# Side-chain swaps in a minibinder for a THUMP domain-containing protein

A phenylalanine sits in a loop at this binding site, beside β-strands that carry tyrosines, small nonpolar side chains and charged groups. The target is a THUMP domain-containing protein from Nitrososphaerota, possibly a single domain of it, and the binder is a helical chain of 82 residues. Every binding effect described here, like every structure, is computed rather than measured.

Target sequence: MNDPINKLRLVCKLRGRAEVRDEELLSKFLSENWKVNGRIAELDGSTVKLLSLNPSRDEFMLTLNLKKPEHLENLVKSIARECWYIDIYYNFRGDEARRVAETLRIGFEEKGVFELRLSGARLKVSAYPSFKALTVSYRVGWAEVSKNIVLKVHKKLCGAPKSSILSKMMGWRR

Starting binder: MKNVLEMSEKELEKYIIELVSKAQKEAESTDDPKEKKKIISDLHKELVEIHSEVHSSGLPLERIKALLNIFMTDPENYLENN

Predicted structure:
Amino acid sequence: MNDPINKLRLVCKLRGRAEVRDEELLSKFLSENWKVNGRIAELDGSTVKLLSLNPSRDEFMLTLNLKKPEHLENLVKSIARECWYIDIYYNFRGDEARRVAETLRIGFEEKGVFELRLSGARLKVSAYPSFKALTVSYRVGWAEVSKNIVLKVHKKLCGAPKSSILSKMMGWRR
Amino acid sequence: MKNVLEMSEKELEKYIIELVSKAQKEAESTDDPKEKKKIISDLHKELVEIHSEVHSSGLPLERIKALLNIFMTDPENYLENN
């Protein structure tokens, strides 16, 4: 449990019928530079793991442990061409959860889920202080991915300076 | 698999926490690393299935999805570190 910022989850909703077997899915979306062995792919210390493929729901789920932001951006661009949407989950723990909450200027409230806009994305933030955890999630499709929204959000969550981001988000959208 | 989607948000939260607690108790009852790994793997599979059901339902269960993501990311850590 050393770096939860490097551990992201993607839940991807395919357009139309899934025709790719588990062992071929990662090769389909990752460039040839990745070493793919079954449900696991590796490149330069980054890993992508296929957690599930559910053809009856046209969904698959990935866990990412990434060392480079470009690995995230390239992967989501490849996936987004064939998906209606990608749901992206960040799971921050301990001191990183505190840092992210501070950066977004949100309090840890066990009963709170709230929304804020960041870099063109609509984030949902849930805090579980009893588990020292903060989950940030948002949905993108091709339109958002093609505008590099995923990379912009990643930089703010994982390298963001303290800023006035919260002044833009304090109203829940109507 | 209707029982998960028939629960209230609070009931589902309690159910998920109880699943993790049960797996923790089972893992603590053995010293065999292979048995511990199987218990963790079985928990992980169940959490993934619950997440898939909740996600596919389209229901606004954001707290539940967040809780599942916490436990799915590193279930071994929660089982061993409380």

Each variant is made from the running best and compared with it. Residues belong to the binder unless introduced as the target's.

## H51->I

H51, in helix 2, rests against target M61 and Y89. In which direction does H51->I push predicted binding?

Result: Sharply downward. No reliable bound arrangement emerges. A branched isoleucine probably cannot stand in for a flat ring on this patch of strands.

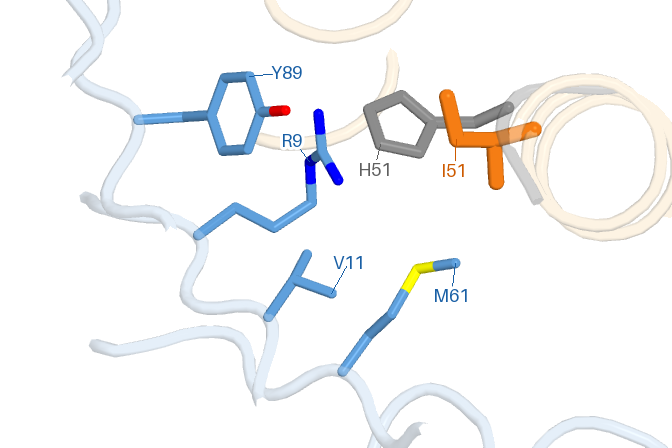
H51->I near target R9, V11, M61 and Y89, with the old side chain gray, the new one orange and target residues blue. Here and below, any dashes link polar atoms that lie close in one sampled model; the description keeps to bonds found in a majority of the models.

## E49->Q

E49, in helix 2, forms a salt bridge with target R57. Is the E49->Q variant predicted to bind worse?

Result: No, about equally, and the starting design stays. Q49 holds no lasting contact, while V48 settles against target L51. The salt bridge appears dispensable, as exposed ion pairs often are.

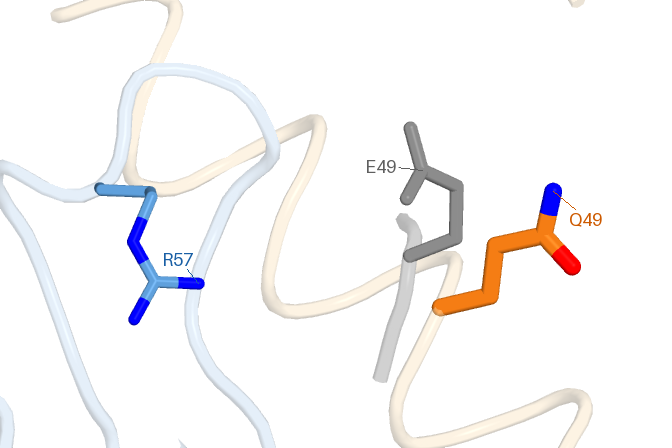
E49->Q beside target R57.

## E49->F + S52->P + L67->F + F71->V

In helix 2, E49 and S52 both bond to target R57. In helix 3, L67 lies against target Y128 and F131, and F71 against target F131. Is this variant predicted to be affinity-enhancing, affinity-reducing or neutral?

Result: Strongly affinity-reducing. The model cannot place the binder with confidence. Proline may disrupt helix 2, and the helix 3 swaps may spoil the fit around the target's rings, but these effects cannot be separated.

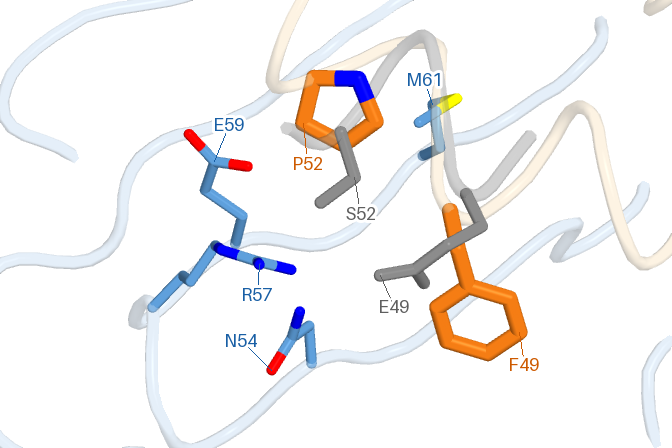
S52->P and E49->F overlaid on the earlier pose, near target N54, R57, E59 and M61.

## Y15->F + H51->F

Y15, in helix 1, has no regular contact with the target; H51 touches target M61 and Y89. Does the variant retain, exceed or fall short of the running best's predicted binding?

Result: It exceeds it and becomes the running best. F51 keeps both partners and also reaches target V11, while F15 stays out of contact. A larger, nonpolar ring plausibly covers this hydrophobic patch better, though the paired swap leaves the credit unsettled.

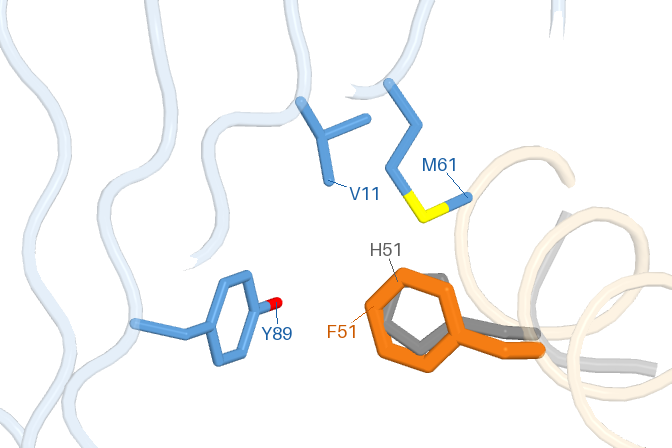
H51->F among target V11, M61 and Y89.

## I70->Y + M72->A

In helix 3, I70 nestles against target Y128 and A133, and M72 lies along target R9. Does I70->Y + M72->A improve predicted binding, or is it a liability?

Result: It is a large liability. Y70 trades target Y128 for target R93 and F131, keeping target A133, and A72 holds target R9 only through a backbone hydrogen bond. Tyrosine may be too bulky here, or alanine too short to replace methionine's packing.

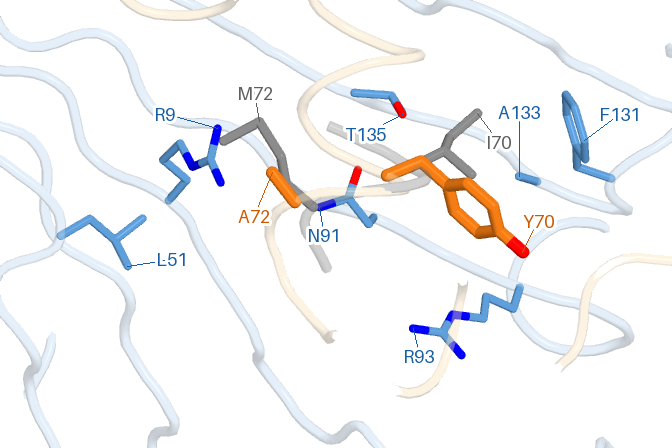
I70->Y and M72->A near target R9, R93, F131 and A133.

## T30->N + D32->S + P33->K + V48->T

T30 and D32, in a loop, and P33, in helix 2, make no sustained target contact. V48, further along that helix, touches target L51. Is the binder predicted to be worse after these swaps?

Result: No, it binds better in the model, and all four carry forward. T48 only grazes target L51, S52 and M61, and the other three remain uninvolved. Elsewhere, R63 gains hydrogen bonds to the backbone of target G112 and A127 and packs against target Y128. The swapped residues' own contacts do not explain the gain.

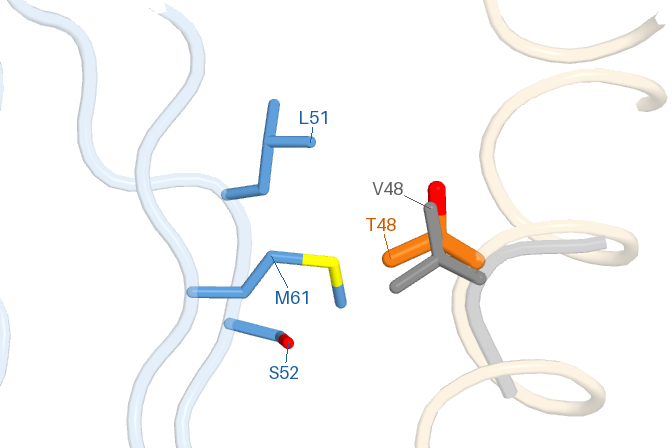
V48->T near target L51, S52 and M61.

## F51->I + A66->K

F51 covers target V11, M61 and Y89, and A66, in helix 3, sits against target T135. Which way does F51->I + A66->K push predicted binding?

Result: Far downward, with no convincing complex. This echoes the earlier isoleucine at 51, although a long lysine may also crowd the space that alanine occupies.

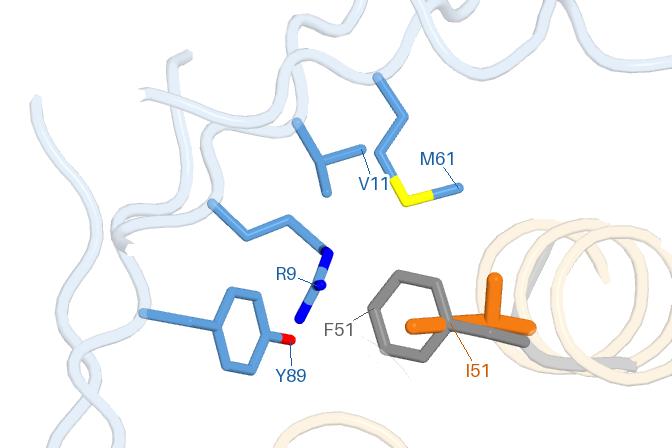
F51->I overlaid on the earlier pose, near target R9, V11, M61 and Y89.

## E13->R + I17->L + K65->G + L67->Y

In helix 1, E13 pairs with target K111 and hydrogen-bonds to target Y128, while I17 touches target F131. In helix 3, K65 brushes target Y89 and L67 meets target Y128 and F131. Is this variant expected to bind worse?

Result: Yes, much worse, and its placement is uncertain. Arginine would face a positive lysine, glycine tends to loosen helices, and tyrosine adds bulk between aromatic neighbors. Any of these could contribute.

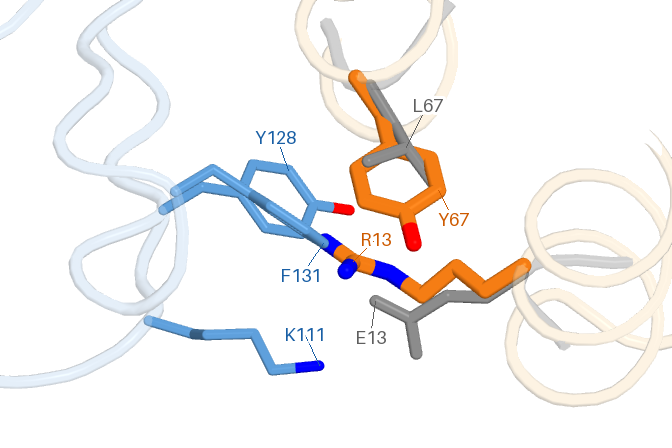
L67->Y and E13->R overlaid on the earlier pose, near target K111, Y128 and F131.

## K65->M

K65 makes only glancing contact with target Y89. Classify the predicted effect of K65->M as affinity-enhancing, affinity-reducing or neutral.

Result: Affinity-reducing. M65 does pack against target Y89, and F51 reaches target R9, but I17 leaves target F131 and N69 stops packing against target R9. The cause is unclear; extra nonpolar contact at one spot need not help the whole interface.

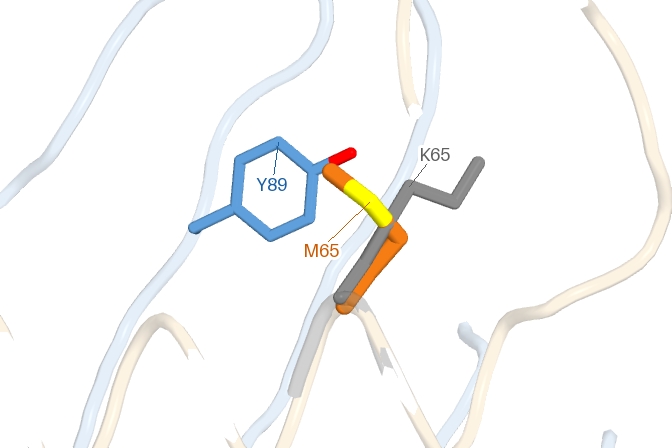
K65->M beside target Y89.

## F51->H

F51 spans target V11, M61 and Y89. Determine whether F51->H retains, exceeds or falls short of the running best's predicted binding.

Result: It falls far short. H51 keeps only target M61. Despite new polar contacts from helix 3, hydrogen bonds from E13 to target Y128 and from S56 to target E59 disappear. This lone swap shows that the predictions favor phenylalanine here, probably because its nonpolar ring suits the patch better than polar histidine does.

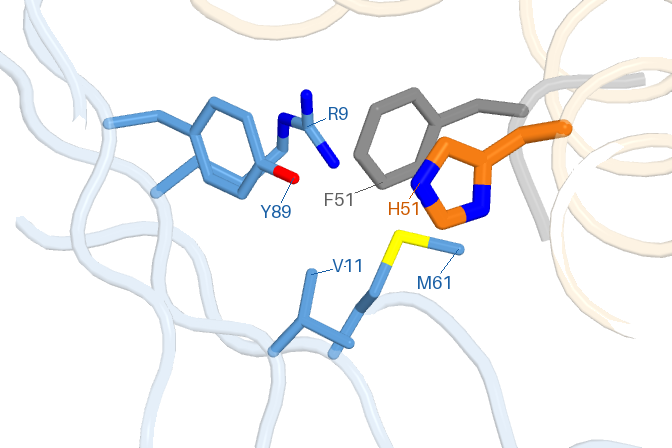
F51->H among target R9, V11, M61 and Y89.

## K33->S + T48->I + S52->A + R63->K

K33 has no stable target contact. T48 skims target L51, S52 and M61, and binder S52 skims target S52, N54, E59 and M61. R63, in helix 3, lies along target K111 to V113 and Y128, with hydrogen bonds to the target backbone. Do these swaps improve predicted binding, or are they a liability?

Result: They are a serious liability. I48 packs against target L51, A52 just reaches target E59, and S33 stays clear. K63 keeps only target V113, and S56 loses its bond to target E59. Thinner polar contact may matter, but no one swap can be blamed.

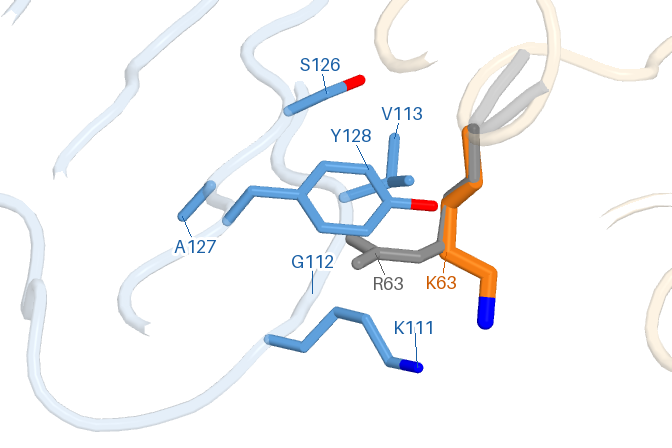
R63->K near target K111, G112, V113, A127 and Y128.

## P75->Q

P75 sits in helix 3 without a persistent target contact. Is the binder predicted to be worse than the running best after P75->Q?

Result: No, it is predicted to bind better, and Q75 is kept. Glutamine does not engage the target either, but E80 gains a salt bridge to target K7 and a hydrogen bond to target N65. Proline lacks the backbone NH that helices use for hydrogen bonding, so replacing it may let the end of helix 3 settle against the target.

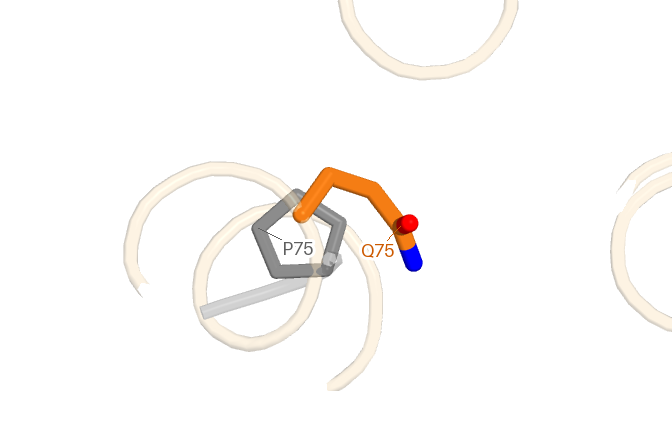
P75->Q, with no target residue close enough to draw.

## S52->H + F71->A + D74->L + E80->K

Binder S52 lightly touches target S52, N54 and E59. F71 rests on target F131, D74 pairs with target R93, and E80 bonds to target K7 and N65. Where does this set push predicted binding?

Result: Steeply downward. The binder shifts position, H52 hydrogen-bonds to target R93, and the other three new residues hold no contact. Removing a ring and two acids that face positive target residues probably undermines the original placement.

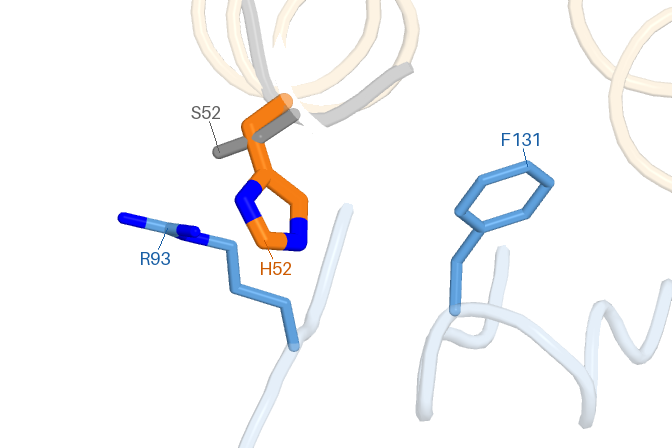
S52->H with the old binder overlaid on the new pose, near target R93 and F131.

## T48->R + A66->L + N69->Y + E76->R

T48 grazes target L51, S52 and M61, and A66 meets target T135. In helix 3, N69 hydrogen-bonds to target R9 and touches target Y89, while E76 forms a salt bridge with target R9. Is this variant going to bind worse in the model?

Result: Yes, far worse; no dependable complex is found. Larger side chains at 66 and 69 may collide with the strands, and R76 would face a like charge.

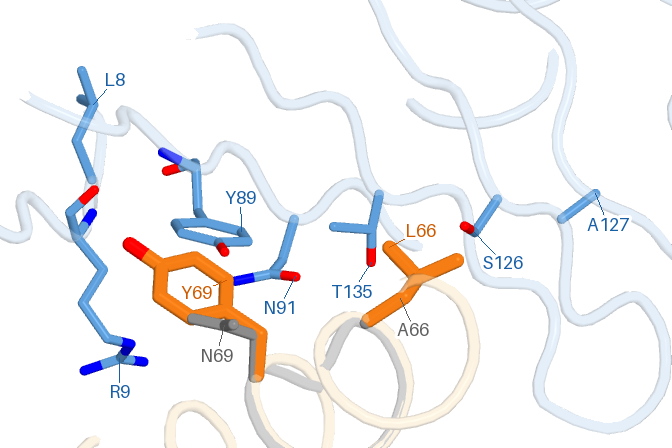
A66->L and N69->Y overlaid on the earlier pose, near target R9, Y89, N91 and T135.

## F51->L + L67->I + F71->E + E76->M

F51 covers target V11, M61 and Y89. L67 and F71 share target F131, L67 also touches target Y128, and E76 pairs with target R9. Is the predicted effect affinity-enhancing, affinity-reducing or neutral?

Result: Heavily affinity-reducing, with no well-defined binding position. Two rings and a salt bridge go at once, and a charge arrives beside target F131, so leucine at 51 cannot be judged alone.

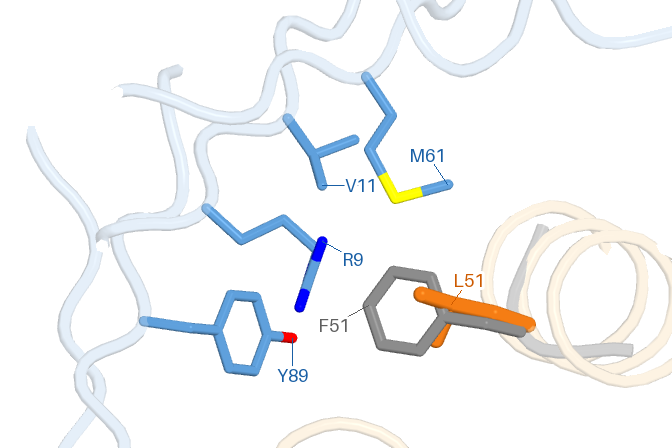
F51->L overlaid on the earlier pose, near target R9, V11, M61 and Y89.

## E62->L + E80->M

E62, in helix 3, lies against target V113 and K124 and forms a salt bridge with the lysine. E80 bonds to target K7 and N65. Does the variant retain, exceed or fall short of the running best's predicted binding?

Result: It falls short. L62 still touches target K124, but M80 loses hold of the target. Neither can pair with a lysine, suggesting that at least one of these acids is useful.

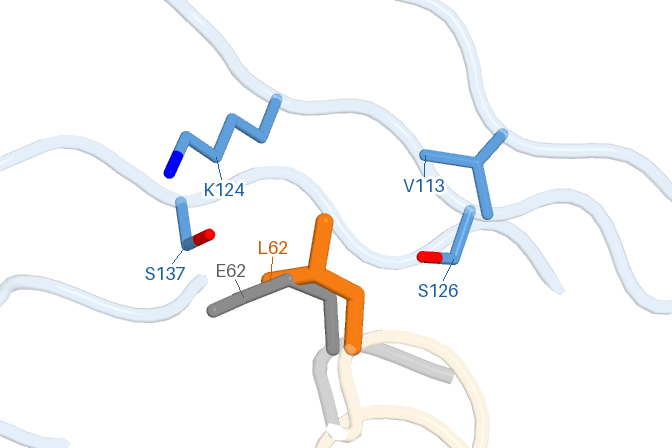
E62->L near target V113, K124, S126 and S137.

## R63->T + N77->W

R63 packs against target K111, V113 and Y128 and bonds to the backbone of target G112 and A127. N77, in helix 3, just reaches target K7. Does R63->T + N77->W improve predicted binding, or is it a liability?

Result: Neither; it is about neutral and is not carried forward. T63 keeps only target Y128, while W77 lies against target I5 and K7. Tryptophan may offset a loss, or arginine may matter less than its contacts suggest.

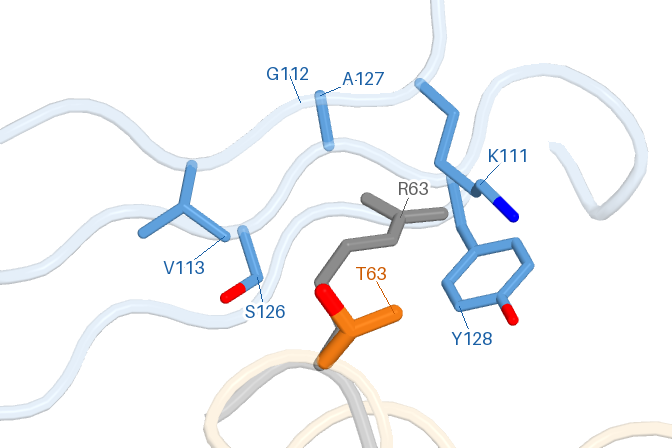
R63->T near target K111, G112, V113, A127 and Y128.

## S52->H + S56->N + E76->Y + E80->Y

In helix 2, S52 skims target S52, N54 and E59, and S56 hydrogen-bonds to target N54 and E59. E76 pairs with target R9, and E80 with target K7 and N65. Is the binder predicted to be worse after these swaps?

Result: Yes, by a wide margin. H52 bonds to target S52 and packs against target N54 and M61, but N56 keeps only target N54. Y76 touches target T63, and Y80 has no firm partner. The new packing apparently cannot make up for the lost salt bridges and hydrogen bonds.

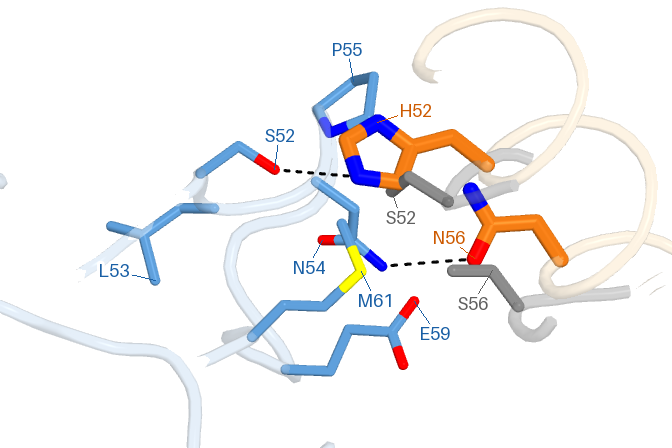
S52->H and S56->N near target S52, N54, E59 and M61.

## The final design

The best design overall carries Y15->F + T30->N + D32->S + P33->K + V48->T + H51->F + P75->Q. It is predicted to bind far better than the start, with a confidently modelled interface.

Final binder: MKNVLEMSEKELEKFIIELVSKAQKEAESNDSKKEKKKIISDLHKELTEIFSEVHSSGLPLERIKALLNIFMTDQENYLENN

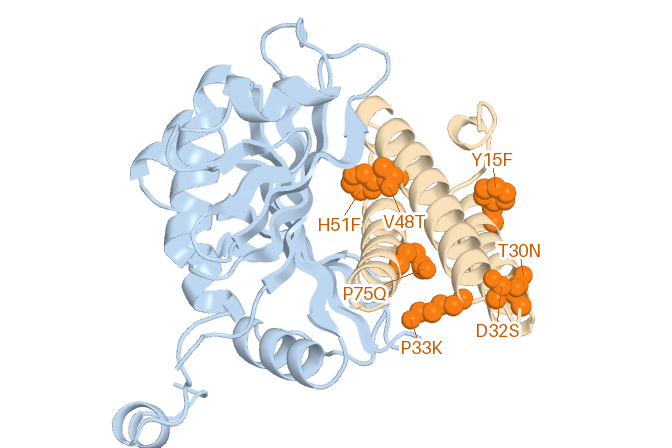
The final complex, with the target pale blue, the binder pale orange and side chains that differ from the start as orange spheres.

## What this target wants from a binder

The predictions most clearly favor phenylalanine at 51, over target V11, M61 and Y89. Histidine does less well there, and isoleucine does poorly. Nearby, H55 and S56 supply hydrogen bonds to target E59, with H55 also bonding to target D87.

I17, L67, I70 and F71 form a nonpolar cluster around target Y128 and F131, with a small A66 against target T135. Around them, the predictions favor polar partners for the target's positive residues: E62 for target K124, D74 for target R93, N69, T73 and E76 for target R9, and E80 for target K7. Most of this evidence comes from combined swaps or unchanged contacts, so individual contributions remain uncertain.

Single swaps favor glutamine over proline at 75 and lysine over methionine at 65. The charge at 49 appears optional, and R63 can give way to threonine when W77 accompanies it. The predictions argue against losing the ring at 51, adding bulk along the contact face of helix 3, or replacing that helix's acids with nonpolar or positive side chains.